# Substitutions in a minibinder against an Asticcacaulis PrgI family protein

The target is a PrgI family protein from Asticcacaulis, possibly a single domain of it.

Target sequence: MTARVTIDQAIQKARMTVHMPATCIMFAAWGQALILVPSGQLPQVFLFMSMAVAVSGWPLAWLYRAWMTPRWKLWAYAGAGNVQQMKDAAIVAKVIGPDGGFSEKSEICSKEMRAQILRLEGRA

Starting minibinder: QEEEKYFKKIFIPMIAEEIQKLEAALARLRRRRRRSGSREEREQLRILEILLEFHLEYLEEQLEIFRQ

The two are predicted to dock like this:
């Protein structure tokens, strides 16, 4: 049973495919506001619009992470030589949340995908 | 290894710089709110300060993830 994916490779993949794009969503949403709002040069209507766009970055980044995390789990566990070791390392690196936490409960995936993830983790 | 080098040389410093810009923006907004004579302006500025403070917390959390 030879591992196809190392733990370091999997964790870096999570950073690149899950967390970096979520952070880029935040940069795009907040980048324009950080330039415009402190300047004081916008009419009040556009200031409000700018802040509404910025605030939307939080739910969008959260939704992206919620959607991508279970897909990363399936990929990582399928290639892992030891799924529990992979999972524990991912939790320590903070790329996934602990069992039963808000992050896991908020993951967006089908019932079938959830069952496969839990089976690979030995929890179902 | 190329991805880890990119994170340490480019992405992590970029987030750290954004945090510094955000702290500077907060300082400017707090000064403007303290000097404002209008209650409406002070309330609007306080809302903006609160939102920027939440964004700062988010960036600090993300920086922790990438530095591990």
């Amino acid at each position: 049973m030879t591992a196809r994916v190392t733990i370091d490779q999997a964790i870096q993949k999570a950073r690149m495919t899950v967390h970096m794009p979520a952070t880029c969503i935040m940069f795009a949403a907040w980048g324009q506001a950080l330039i415009l709002v402190p300047s004081g040069q916008l009419p009040q209507v556009f200031l409000f619009m700018s802040m509404a766009v910025a605030v939307s970055g939080w739910p969008l980044a959260w939704l992206y992470r919620a959607w991508m995390t279970p897909r990363w789990k399936l990929w990582a566990y399928a290639g892992a030589g030891n799924v529990q070791q992979m999972k524990d390392a991912a939790i320590v690196a903070k790329v996934i949340g602990p069992d039963g936490g808000f992050s896991e409960k908020s993951e967006i995936c089908s019932k079938e995908m959830r069952a496969q993830i839990l089976r690979l983790e030995g929890r179902a | 290894q190329e991805e880890e080098k990119y994170f340490k040389k480019i992405f992590i410093p970029m987030i750290a710089e954004e945090i510094q810009k955000l702290e500077a923006a907060l300082a400017r907004l707090r000064r403007r709110r303290r000097r404002s004579g209008s209650r409406e302006e002070r309330e609007q500025l306080r809302i903006l300060e609160i939102l920027l403070e939440f964004h700062l917390e988010y960036l600090e959390e993300q920086l922790e993830i990438f530095r591990q």

All structures and effects on binding described here are computed predictions, not measurements.

## Round 1: Gln44Lys

Gln44Lys, in the binder's second helix, is expected to leave affinity essentially unchanged. Both side chains only graze the target's own Gln44, so the added charge probably has little to act on. The starting design remains the incumbent.

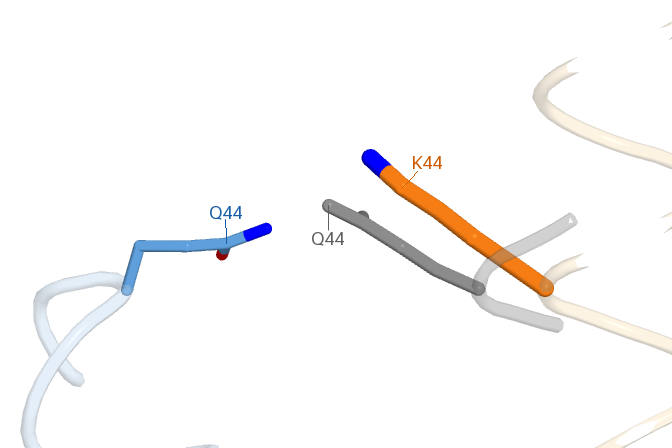
Gln44Lys near target Gln44, with the old side chain gray, the new one orange and target residues blue. These views use one predicted model apiece and draw its polar contacts as dashes; the discussion ignores those that don't recur across predictions.

## Round 2: Tyr6Phe

Tyr6Phe, in the first helix, has no appreciable effect on predicted affinity and is not retained. Either ring rests against target Met20, suggesting that the hydroxyl is dispensable. Binder Phe7 gains contact with target Gln12, without evident benefit.

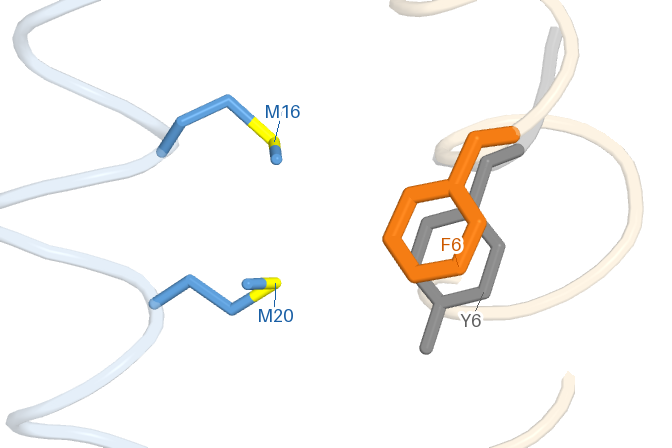
Tyr6Phe with target Met16 and Met20.

## Round 3: Glu3Arg

With Glu3Arg, expected affinity stays about level, and the incumbent stands. Glu3, near the start of the first helix, lies against target Gln12, whereas arginine finds no stable partner. That contact appears to contribute little.

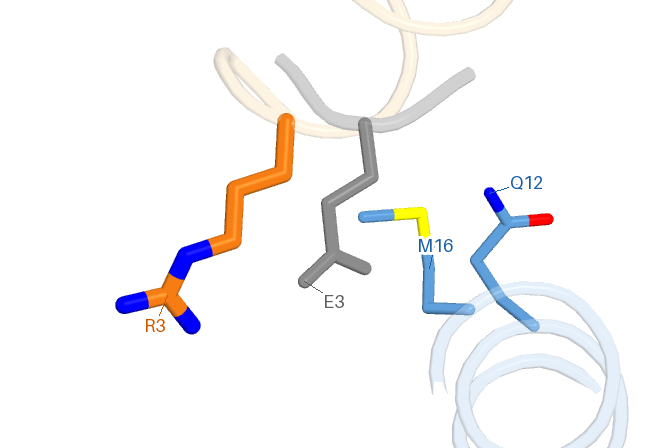
Glu3Arg with target Gln12 and Met16.

## Round 4: Leu48Trp

Leu48Trp is predicted to be neutral for affinity and is set aside. Leu48, in the second helix, sits against target Val37 and Met51. Tryptophan keeps these contacts and reaches target Ala33 and Ser50, while binder Ile47 picks up Met51. This largely nonpolar patch seems to accommodate extra bulk without rewarding it.

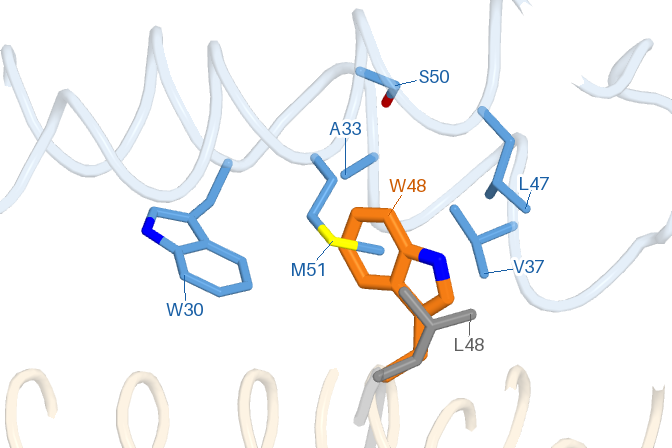
Leu48Trp with target Trp30, Ala33, Val37, Leu47, Ser50 and Met51.

## Round 5: Arg32Ile

Little change in affinity is expected from Arg32Ile, so arginine stays. Late in the first helix, Arg32 only brushes target Val37 and Gly40, and isoleucine makes no persistent contact. In this pose there seems to be little to lose.

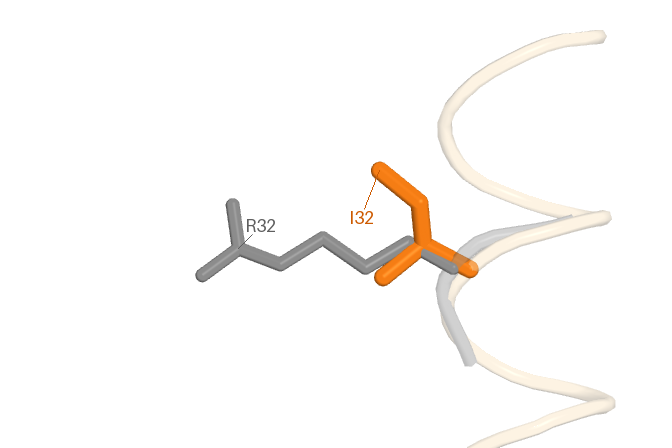
Arg32Ile with the old binder overlaid on the new pose and no target residue close enough to draw.

## Round 6: Leu48Lys

Leu48Lys is expected to reduce affinity and is discarded. Leucine covers target Val37 and Met51, but the lysine variant cannot be placed reliably on the target. Since tryptophan is tolerated here, the likely problem is a charge on a hydrophobic patch.

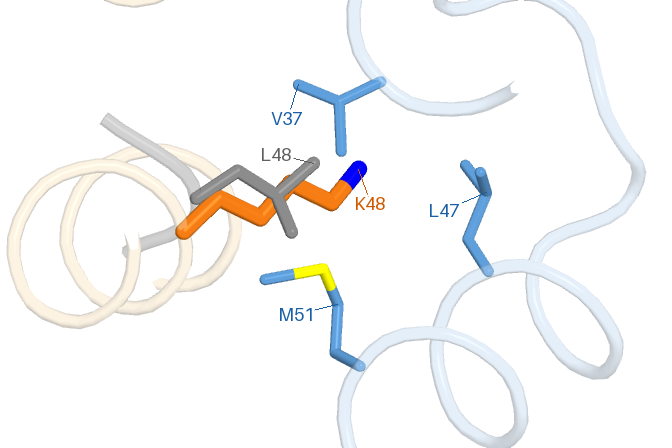
Leu48Lys with target Val37, Leu47 and Met51.

## Round 7: Gln68Asn

Predicted affinity is much the same with Gln68Asn, which is not adopted. The binder's terminal Gln68 forms a backbone hydrogen bond with target Arg15 and lies against Ala93; the shorter asparagine only skims both. Elsewhere, binder Glu4 meets target Gln12, Phe7 leaves Arg15, and Lys8 approaches that like-charged arginine. These changes may be minor or may offset one another.

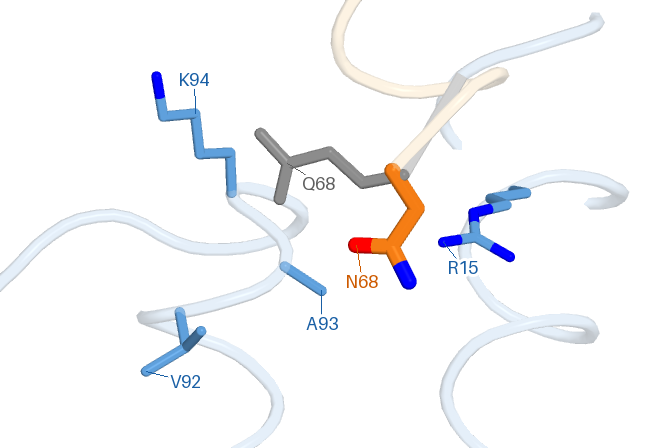
Gln68Asn with target Arg15, Val92, Ala93 and Lys94.

## Round 8: Leu52Asp

A reduction in affinity is expected for Leu52Asp, and leucine is kept. Leu52, in the second helix, packs against target Trp30, while the aspartate variant has no dependable binding arrangement. A short carboxylate is probably a poor cover for the indole ring and may also destabilize the binder's helix.

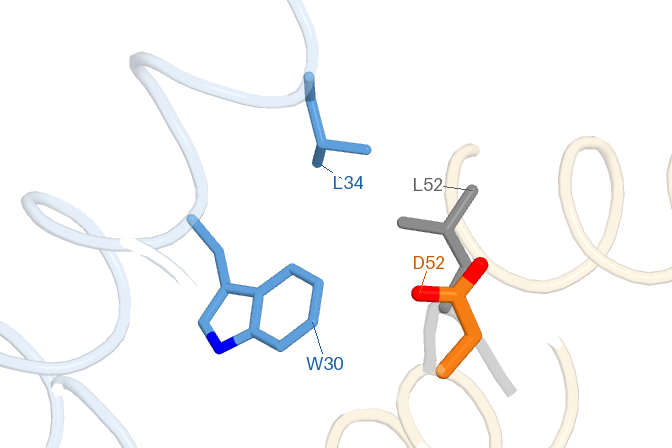
Leu52Asp with target Trp30 and Leu34.

## Round 9: Ile65Ala

Ile65Ala hardly alters expected affinity and is not carried forward. Ile65, near the end of the second helix, contacts target His19; alanine merely grazes Arg15, Ala93 and Lys94. Binder Phe66 also loses target Arg15 and Met20, and Gln68 loses Ala93. Tolerance of these losses suggests that close packing at this end is not critical.

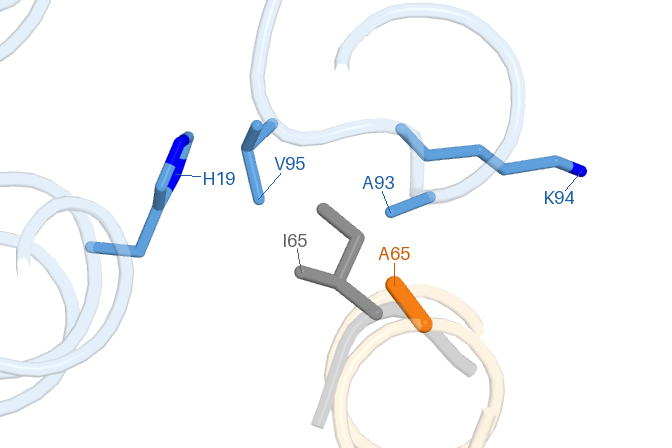
Ile65Ala with target His19, Ala93, Lys94 and Val95.

## Round 10: Gln62Lys

Gln62Lys is expected to enhance affinity, and the variant becomes the incumbent. This second-helix position trades a hydrogen bond with target Thr23 for one with His19, while binder Ile65 loses its His19 contact. The longer, flexible lysine may reach a more favorable partner, although the exchange alone does not establish the cause.

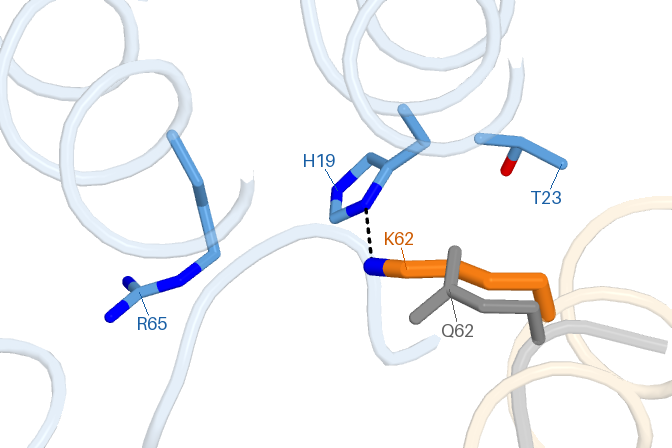
Gln62Lys with target His19, Thr23 and Arg65.

## Round 11: Phe11Arg

Phe11Arg is expected to reduce affinity sharply, leaving the incumbent in place. Phe11, in the first helix, lies over target Met20 and Thr23; with arginine, the modelled complex is uncertain. Replacing an aromatic ring with a charged group plausibly removes packing and adds a desolvation cost.

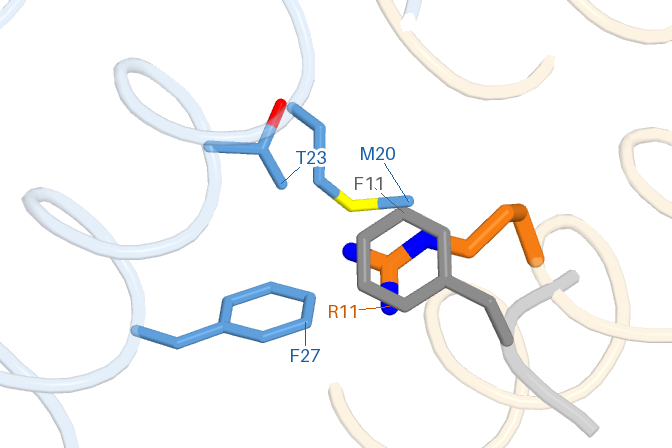
Phe11Arg with target Met20, Thr23 and Phe27.

## Round 12: Phe11Ile

Phe11Ile also lowers predicted affinity, though less severely, and is dropped. No reliable pose emerges to replace the packing of phenylalanine on target Met20 and Thr23. Hydrophobicity alone therefore seems insufficient, and the ring's reach or flat shape probably matters.

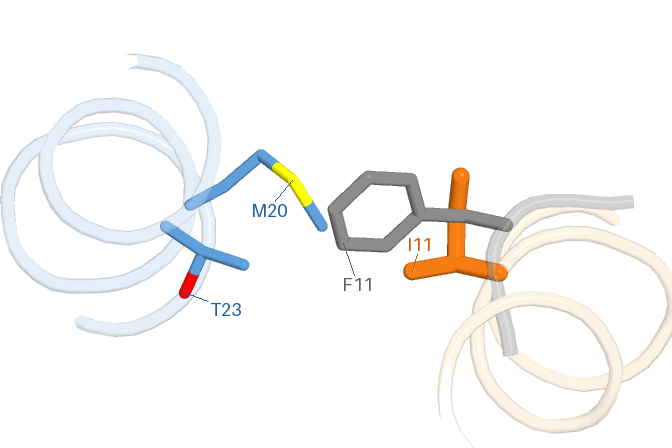
Phe11Ile with target Met20 and Thr23.

## Round 13: Leu59Glu/Glu64Arg

Together, Leu59Glu/Glu64Arg are expected to reduce affinity, and neither is kept. Both lie in the second helix. Leu59 packs against target Phe27, whereas glutamate only brushes Met26 and Phe27. Glu64 forms a salt bridge with target Lys94, whereas arginine has no lasting contact.

The binder also shifts. Its Leu51 gains target Met51 and its His55 packs and hydrogen-bonds with Trp58, but Phe7 leaves Met20, and the hydrogen bonds from Lys62 to His19 and from Ile65 to Arg15 disappear. Lost hydrophobic packing, charge reversal or both could be responsible.

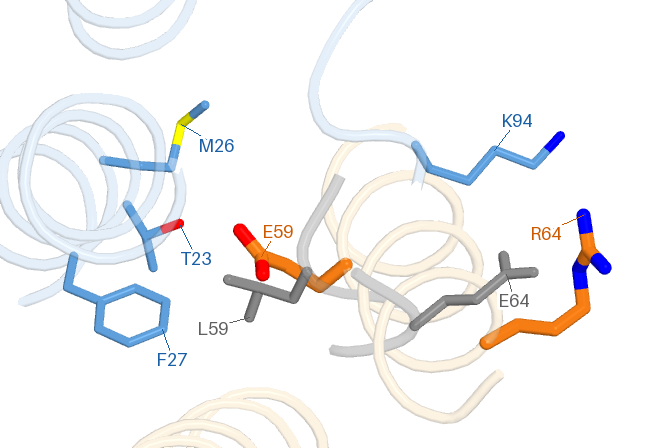
Leu59Glu/Glu64Arg with target Thr23, Met26, Phe27 and Lys94.

## Round 14: Leu22Thr/Tyr58Ile

Leu22Thr/Tyr58Ile is expected to enhance affinity substantially, and both substitutions join Lys62 in the new incumbent. In the first helix, Thr22 packs against target Leu34, which leucine only grazed. In the second, Ile58 keeps tyrosine's contact with target Met26 and adds Trp58.

Binder Glu3, Tyr6 and Glu18 gain contacts with target Met16, Met20 and Leu34, respectively. The smaller side chains may let the helices settle closer to this nonpolar surface, but neither can be credited alone. The predicted gain comes despite loss of the Lys62 hydrogen bond to target His19 and the Glu64 salt bridge to target Lys94.

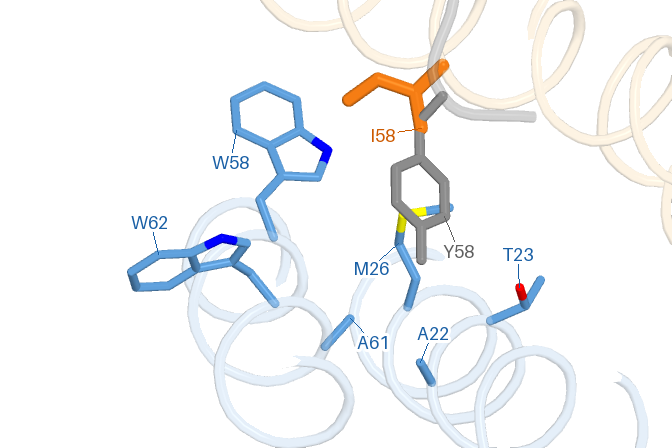
Tyr58Ile with target Ala22, Thr23, Met26, Trp58, Ala61 and Trp62.

## Round 15: Phe11Ile/His55Lys

A large drop in affinity is expected from Phe11Ile/His55Lys, so the incumbent is unchanged. Phe11 covers target Met20 and Thr23, while His55, in the second helix, sits among Met26, Trp30 and Trp58 and hydrogen-bonds to the last. The double variant yields no trustworthy pose. Lysine may fit poorly among these side chains, but Phe11Ile was already unfavorable in an earlier background, and the share due to His55Lys is unresolved.

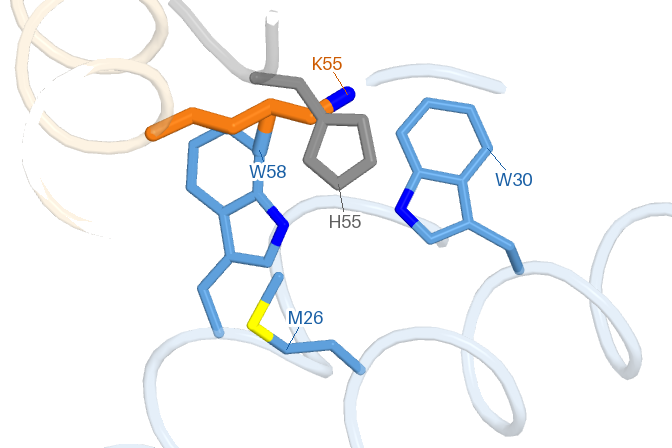
His55Lys with target Met26, Trp30 and Trp58.

## Round 16: Lys8Ile

Lys8Ile is expected to enhance affinity and is adopted. Lys8, in the first helix, has no stable target contact, whereas isoleucine packs against Gln12, Arg15 and Met16. It probably supplies useful nonpolar surface while removing a positive charge near Arg15.

Binder Glu4 gains a salt bridge with target Lys13 and contact with Met16, and Lys5 pairs with target Asp8. Meanwhile, binder Glu3, Tyr6 and Phe7 lose target Met16, Met20 and Arg15, respectively, suggesting that this end of the helix resettles.

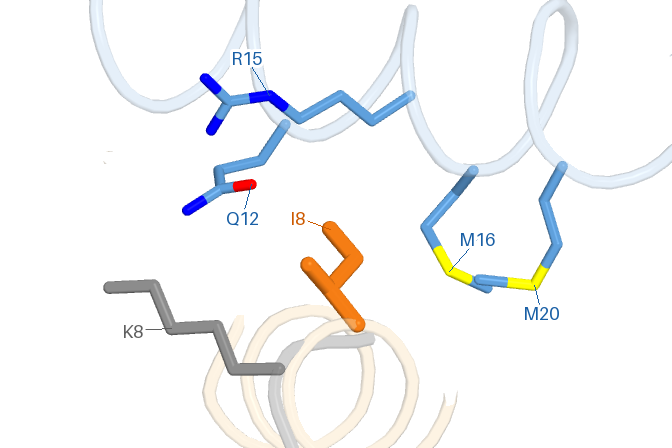
Lys8Ile with target Gln12, Arg15, Met16 and Met20, the old binder overlaid on the new pose.

## Final design

The best design overall carries Lys8Ile/Leu22Thr/Tyr58Ile/Gln62Lys. Its expected affinity is much higher than that of the starting design, and its interface is modelled with confidence.

Final sequence: QEEEKYFIKIFIPMIAEEIQKTEAALARLRRRRRRSGSREEREQLRILEILLEFHLEILEEKLEIFRQ

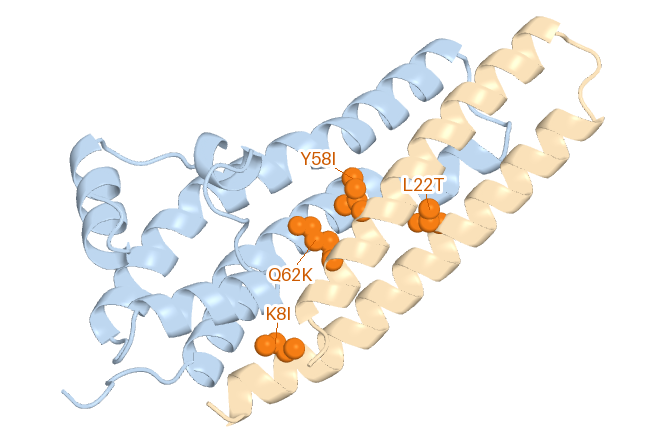
The final complex, with the target pale blue, the binder pale orange and side chains that differ from the start as orange spheres.

## What the target wants from a binder

The predictions favor nonpolar coverage of the target's helical surface, which is rich in methionine and aromatic residues. On the binder's first helix, they favor phenylalanine at position 11, which finally contacts target Met20, Thr23, Cys24 and Phe27, and isoleucine at position 8, beside target Met16. On the second, they favor a hydrophobic residue at 48, against target Val37 and Met51, and leucine at 52, against Trp30 and Leu34. Binder Leu51, Phe54 and His55 surround target Trp58, although none is tested alone. The compact Thr22 and Ile58 are favored as a pair.

Polar contacts appear more interchangeable. Lysine is favored over glutamine at binder position 62, yet it ends up against target Met26 and near the like-charged Arg65, without its His19 hydrogen bond. Salt bridges from binder Glu4, Lys5 and the re-engaged Glu64 to target Lys13, Asp8 and Lys94 flank the core, with unknown individual contributions.

The predictions disfavor the charged residues tried at binder positions 11, 48 and 52, isoleucine at 11, and the combination Leu59Glu/Glu64Arg. Extra bulk at 48 and the substitutions tried at 3, 6, 32, 44, 65 and 68 bring no expected gain in affinity.